The target is a peptidase from Synechococcus sp., or possibly one domain of it. The site lay along a largely hydrophobic strand, flanked by loops and charged side chains.

Target sequence: MLFFCGRRRVMQVEGYSMWPTLKPKDRVIVRPHNQHSELPAIGAIVVCIHPQQPSRRVIKRLSAVADHQLTILGDCPDASTDSREWGRIPRGHLIGEVVALVTRPLEQGS

Starting nanobody: QVQLVESGGGLVQPGRSLRLSCAASGYGVIILRMAWYRQAPGKQRELVASIGLGFPPKYADSVKGRFTISRDNGKNTVYLQMNSLKPEDTAVYYCNVAGGDYWGQGTQVTVSS

Modelled complex:
Amino acid sequence: MLFFCGRRRVMQVEGYSMWPTLKPKDRVIVRPHNQHSELPAIGAIVVCIHPQQPSRRVIKRLSAVADHQLTILGDCPDASTDSREWGRIPRGHLIGEVVALVTRPLEQGS
Amino acid sequence: QVQLVESGGGLVQPGRSLRLSCAASGYGVIILRMAWYRQAPGKQRELVASIGLGFPPKYADSVKGRFTISRDNGKNTVYLQMNSLKPEDTAVYYCNVAGGDYWGQGTQVTVSS
Repeated sequence: MLFFCGRRRVMQVEGYSMWPTLKPKDRVIVRPHNQHSELPAIGAIVVCIHPQQPSRRVIKRLSAVADHQLTILGDCPDASTDSREWGRIPRGHLIGEVVALVTRPLEQGS
Repeated sequence: QVQLVESGGGLVQPGRSLRLSCAASGYGVIILRMAWYRQAPGKQRELVASIGLGFPPKYADSVKGRFTISRDNGKNTVYLQMNSLKPEDTAVYYCNVAGGDYWGQGTQVTVSS
């Protein structure tokens, strides 16, 4: 078992924007981002606050960082609303980085 | 506990090849990003190569065209194929996973006549 206690969250993928890398119902392990953390590498999969719906979260790939803003894009353009529509989003909307994909449902144990 | 086991280091002559392996212990997950770093005596640890799920391989300029990073699909094992080795490639090579949270103990690579 990898160390995911305490500073990690499990989230479930909805929609197809990261297909085929992530599929609906995939469960992912997220390392939370805070003000003291380095930004994830370009190409990392990140979770951000939706720029127009603050209660919503989006999972996208970090494509660029400039001027304290992020460009985030889905891996499947036809199924993704992202920075192609929203433009760059504030760095403060970054929630965390997806660091692992769960291969067993939590109901089956660890 | 996550454990990382590097292997494949050794002493080789310039121009020869080595293949490093790193296996991460853990059931029930696929790690999204895995990387190799190296640290030569008296120098800072530097990124050599990284690879991830849907994440294109990235290489340090000093190794492009000579080193190839790869991984087994569905496994937490990463490889570094090192061709055309040079004395300046001498270092301890470290495997890294989970966005920098976990490091192996390292494997020594020495390139010398």

Numbering is sequential along each chain. All structures and binding effects here were computed and would need confirming by experiment.

At the outset, the binder's CDR1 paired backbone to backbone with target Val99, Leu101 and Thr103. CDR2 touched target Thr21, Gly43 and Arg61, while Asp101 in CDR3 formed a salt bridge with target Arg31.

The mutant containing R33N was predicted to bind about as tightly as the start, which remained the current lead. Arg33 in CDR1 had bridged to target Glu97 while sitting near the like-charged Arg31. Asparagine barely reached the target, so losing an attraction and a repulsion together may have evened out.

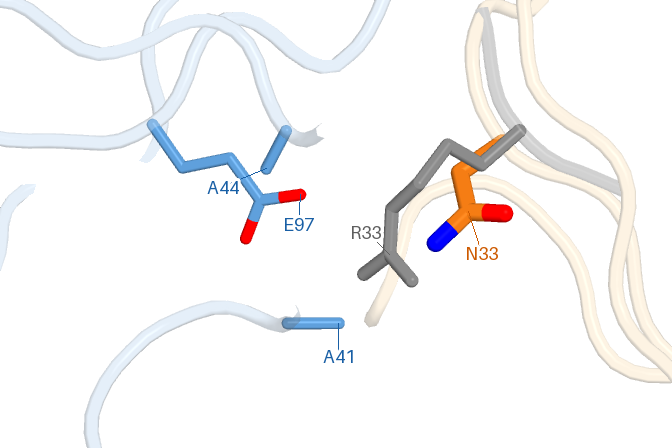
R33N near target Ala41, Ala44 and Glu97, with the old side chain gray, the new one orange and target residues blue. Throughout, dashed lines are the polar contacts of just the one model drawn; the text counts only contacts that most of the models share.

V29E/G54R/D101L/Y102R was modelled as associating far less readily and was dropped. With no reliable pose, the cause was unclear. Plausibly, charge was unwelcome where binder Val29 had packed on target Leu2 and Ala100, and leucine could not replace the salt bridge to target Arg31.

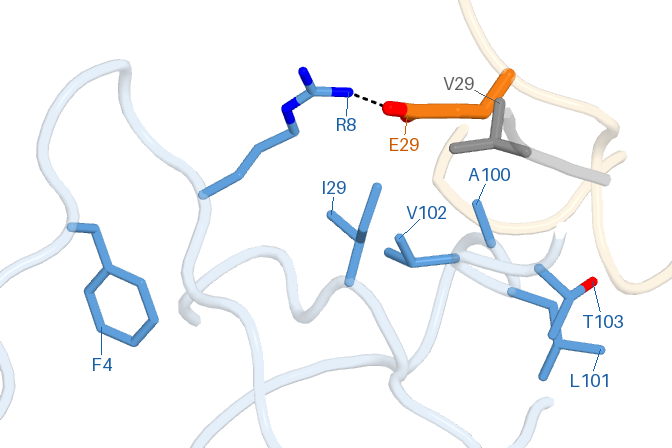
V29E among target Ile29, Ala100, Leu101 and Val102.

Once G52P was in the sequence, predicted affinity rose, making this the current lead. The CDR2 glycine had made no lasting contact, whereas proline packed against target Gly43 and may also have stiffened the loop. Binder Leu32 additionally reached target Ile45 and Leu101, though it had done that with R33N too, without benefit.

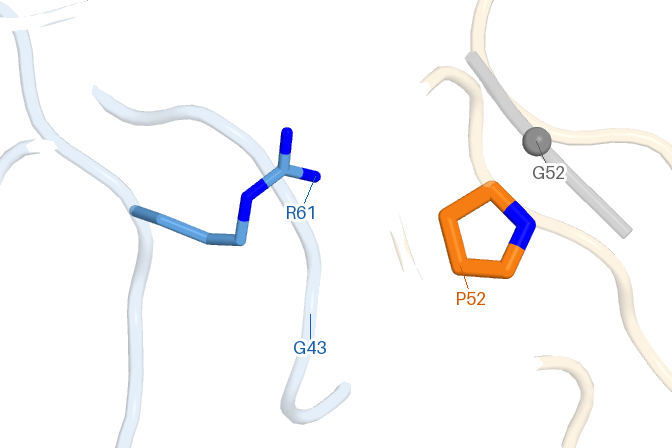
G52P beside target Gly43 and Arg61.

G28S/G99A left the binder no more or less sticky in the model, so the lead stayed. Ser28 in CDR1 kept glycine's backbone hydrogen bonds to target Thr103. Ala99 in CDR3 traded a backbone bond to target Arg31 for packing on Val99, apparently an even exchange.

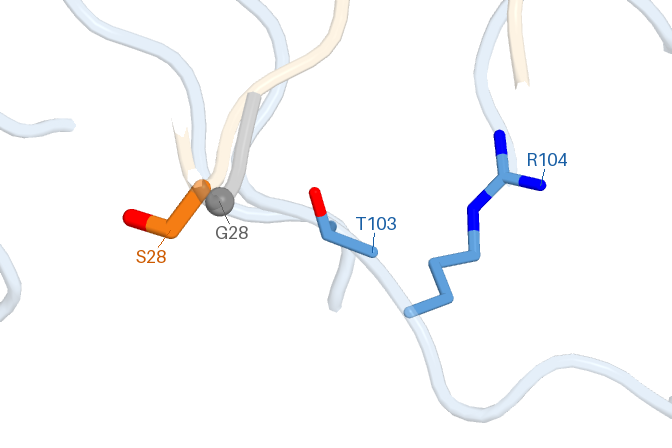
G28S beside target Thr103 and Arg104.

The sequence carrying I30T/L53P/D101P/Y102R was predicted to bind much more loosely and was discarded. No dependable pose emerged. The mutations removed binder side chains that had engaged target Leu101 and Thr103 (Ile30), Thr21 (Leu53), and Arg8 and Arg31 (Asp101), so several losses may have contributed.

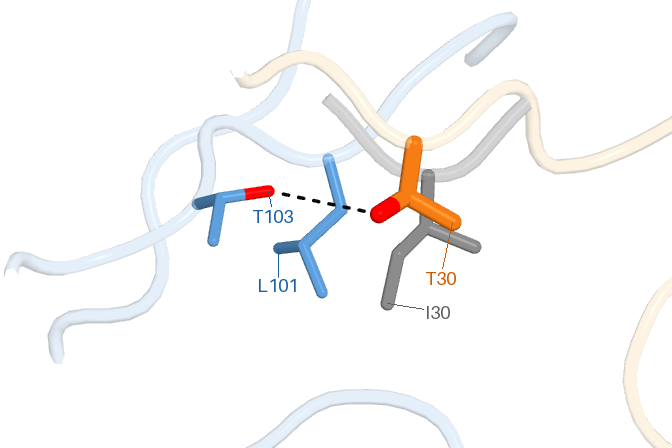
I30T beside target Leu101 and Thr103.

G28R/G99E was expected to associate as readily as the current lead and was not kept. Even arginine preserved the backbone bonds from binder position 28 to target Thr103. Binder Glu99 gained a salt bridge to target Arg31 but approached Glu97, whose matching charge may have cancelled the benefit.

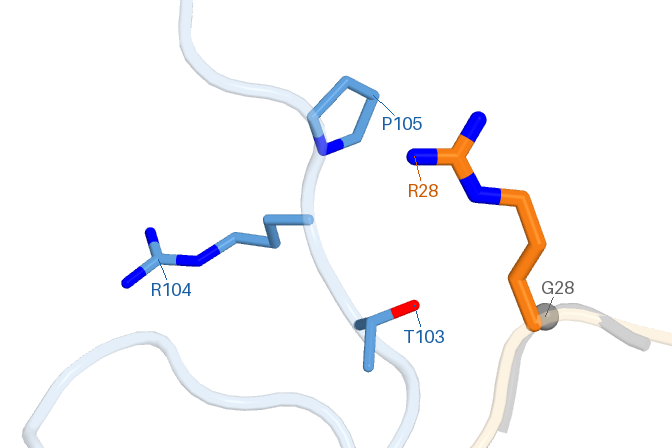
G28R near target Thr103, Arg104 and Pro105.

With Y27F/G28R/D101Y/Y102F, computed affinity fell sharply, and the lead stood. Binder Tyr101 packed on target Arg31 but lacked aspartate's salt bridges, and binder Arg28 this time lost its hold on Thr103. New packing by binder Phe102 on target Phe3 and Phe4 evidently did not compensate.

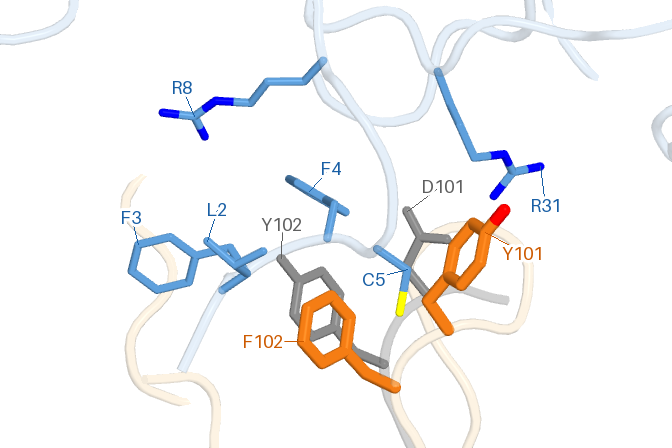
D101Y and Y102F near target Phe3, Phe4, Arg8 and Arg31.

L32I/F55I made the binder stickier in the prediction and became the current lead. Ile32 in CDR1 kept the backbone bond to target Val99 and the packing on Ile45, Val98, Val99 and Ala100, giving up Leu101. Ile55 in CDR2 retained target Arg61 but left Gly43, while binder Ala98 picked up Val99. Beta-branched isoleucine favors strand geometry, which might have helped at 32, but neither mutation was tested alone.

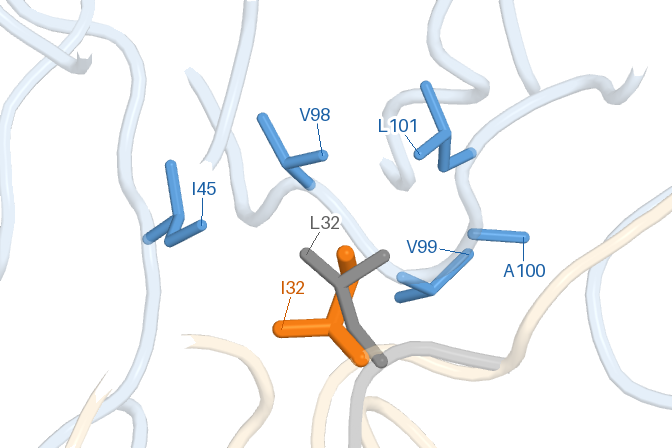
L32I against target Ile45, Val98, Val99, Ala100 and Leu101.

The G28Y/I31F mutant bound with essentially unchanged predicted tightness and was set aside. Binder Tyr28 kept the backbone bonds to target Thr103 and added packing on Arg104. Binder Phe31, like the isoleucine before it, only grazed target Val99 and Ala100.

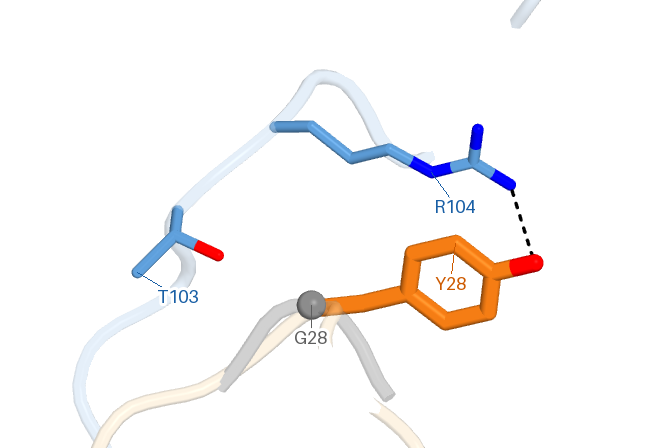
G28Y beside target Thr103 and Arg104.

A98Y/G99Q was modelled as associating about as readily, leaving the lead in place. In CDR3, Tyr98 still packed on target Val99 and took over the backbone bond to Arg31. Gln99 instead hydrogen-bonded to the backbone of target Leu39 and Ala41, rearranging the contacts without a net gain.

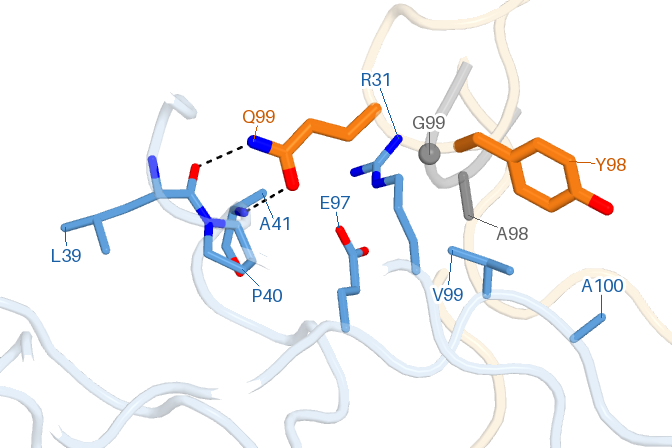
G99Q and A98Y near target Arg31, Leu39, Ala41 and Val99, with the old binder laid onto the new pose.

With G99S alone, expected affinity stayed level, and so the lead was retained. Serine gave up the backbone bond to target Arg31, packed on Pro40, and hydrogen-bonded to Glu97 and the Ala41 backbone. Polar contacts must pay for displaced water, which may explain the lack of gain.

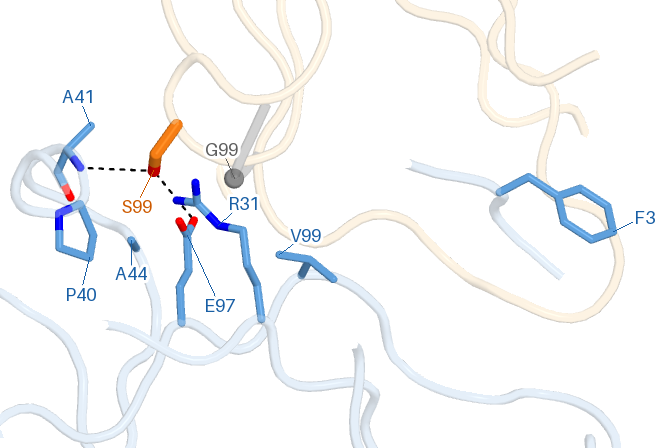
G99S near target Arg31, Pro40, Ala41 and Glu97.

G99T/G100R rendered the binder neither more nor less sticky in the model and was passed over. Binder Thr99 met target Pro40 and Ala41 much as serine had. Binder Arg100 formed a salt bridge with target Glu38 where glycine had made almost no contact, but such bridges often add little when exposed.

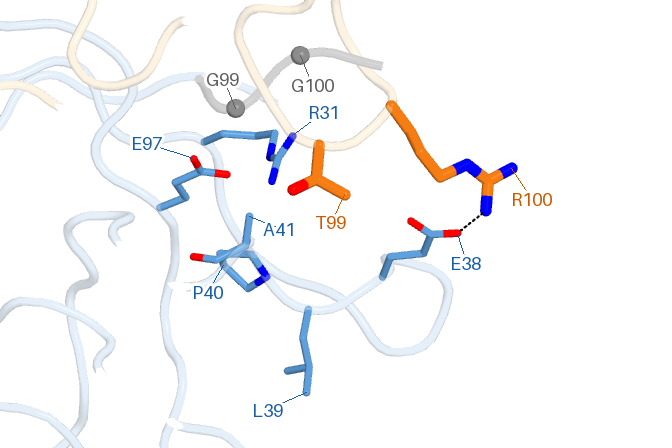
G99T and G100R near target Glu38, Pro40 and Ala41, with the old binder laid onto the new pose.

The sequence containing only I31F was predicted to bind as tightly as the current lead, which stayed. The ring now reached target Phe4, suggesting that binder position 31 had room for bulk but little use for it.

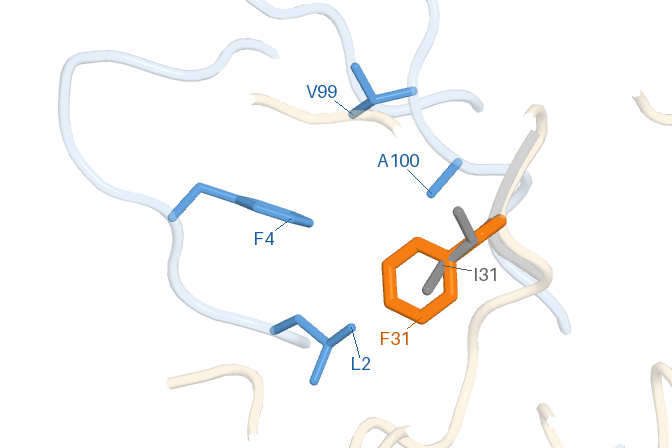
I31F near target Phe4, Val99 and Ala100.

R33Q/L53F/G99D/D101N was computed to associate far less readily and was rejected. Binder Asn101 lost the salt bridge to target Arg31, Gln33 scarcely touched Ala41, and Ile32 slipped off Ile45. Binder Asp99 bridged to target Arg8 and Arg31, and Phe53 added packing on Leu101, yet neither rescued it. The acid's placement may have mattered, although no mutant isolated that.

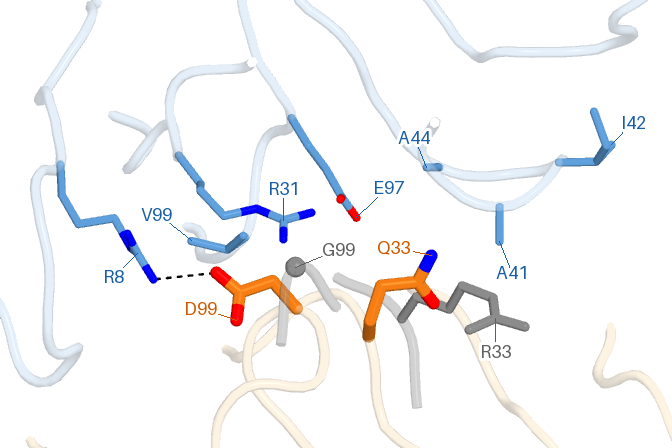
G99D and R33Q near target Arg8, Arg31, Ala41 and Glu97.

Once Y27W/G28A/V29I/G54I was introduced, predicted affinity dropped steeply, and the lead was unchanged. Every side chain grew, including at binder position 29 against target Ala100 and at 54 near Thr21, Arg61 and Asp75. Crowding was a possibility, but there was no trustworthy pose to check.

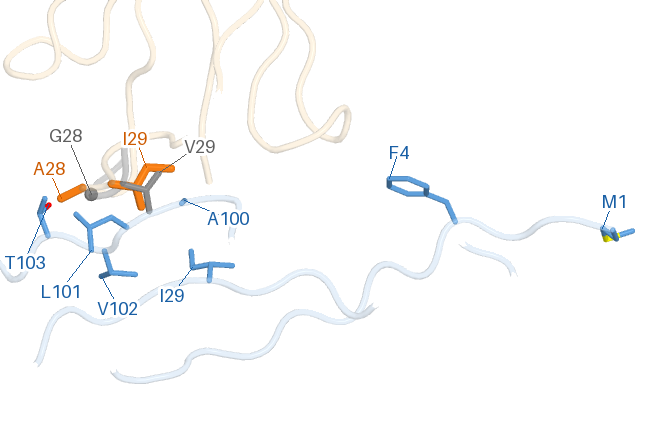
V29I and G28A near target Ala100, Leu101, Val102 and Thr103.

G26F/Y27F/G28V/G99M made the binder less sticky in the model and was not carried forward. Binder Val28 kept its bonds to target Thr103, Phe27 touched Met1, and Phe26 found no partner. Binder Met99 swapped the Arg31 bond for packing on target Val99, as alanine had done harmlessly, so the contacts did not readily explain the decline.

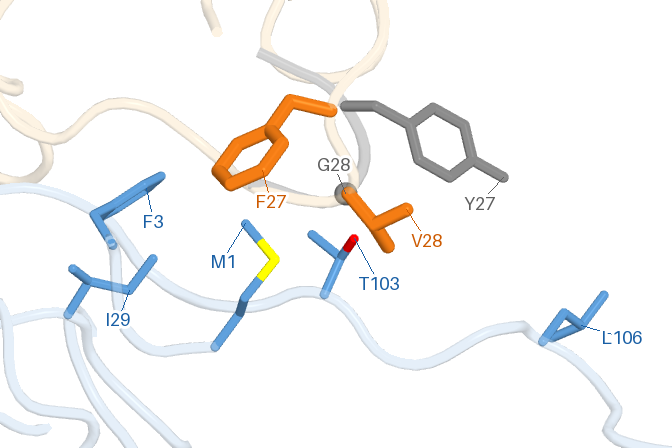
G28V and Y27F near target Met1, Phe3 and Thr103.

The mutant carrying I55L/V97T/A98G/G99R was predicted to bind more loosely and was abandoned. Binder Leu55 added packing on target Gly43, while Thr97 stayed clear of the target and Gly98 lost Val99. Binder Arg99 bonded to the target's Glu38 backbone but sat close to Arg31, a likely source of repulsion.

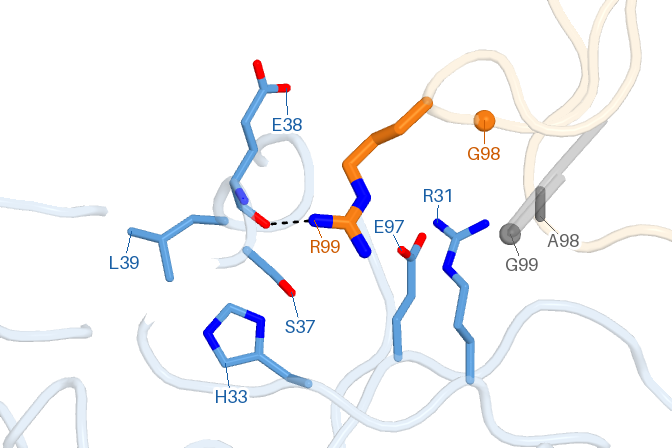
G99R and A98G near target Arg31, Glu38 and Glu97, with the old binder laid onto the new pose.

G28Y/R33Y/A98G/G99S was modelled as associating more readily and became the current lead. Binder Tyr28 kept the bonds to target Thr103, and Tyr33 packed on Ala41 as arginine had, without the charge. Binder Gly98 took over the backbone bond to target Arg31, while Ser99 engaged Pro40, Ala41 and Glu97. Binder Asp101 also bridged to target Arg8 again. Since G99S alone had been neutral, the gain presumably needed the other mutations, though none could be credited individually.

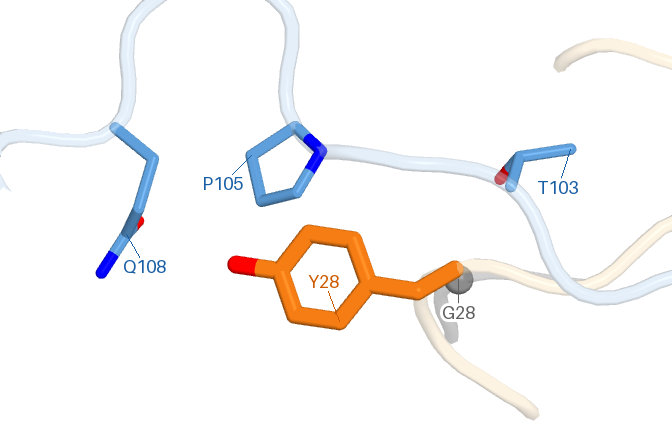
G28Y near target Thr103, Pro105 and Gln108.

That mutant, G28Y/L32I/R33Y/G52P/F55I/A98G/G99S relative to the start, was the best overall, with a confidently modelled interface and far stronger predicted binding than the starting nanobody.

Final sequence: QVQLVESGGGLVQPGRSLRLSCAASGYYVIIIYMAWYRQAPGKQRELVASIPLGIPPKYADSVKGRFTISRDNGKNTVYLQMNSLKPEDTAVYYCNVGSGDYWGQGTQVTVSS

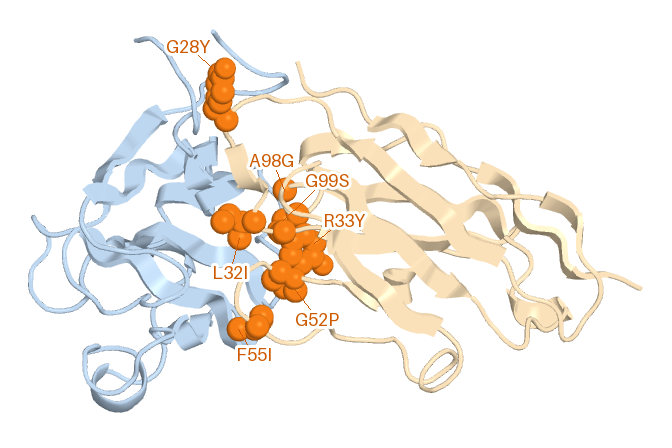
The whole final complex, with the target pale blue, the binder pale orange and side chains that differ from the start as orange spheres.

Overall, the predictions favored a binder whose CDR1 paired with target Val99, Leu101 and Thr103 through the backbone, supported by branched hydrophobic side chains at binder positions 29, 30 and 32. Position 28 accepted varied side chains provided its backbone bonds survived. In CDR2, proline at 52 was the only mutation shown to help on its own, with Leu53 and Ile55 packing on target Thr21 and Arg61. The best design also combined Tyr33 against target Ala41 with Gly98 and a small polar Ser99.

The predictions further favored keeping binder Asp101 opposite target Arg8 and Arg31: every mutant lacking it fared far worse, though always with other mutations present. On similarly mixed evidence, they argued against positive charge near target Arg31, changing binder Val29 and Gly54 together, and loading the start of CDR1 with hydrophobic bulk.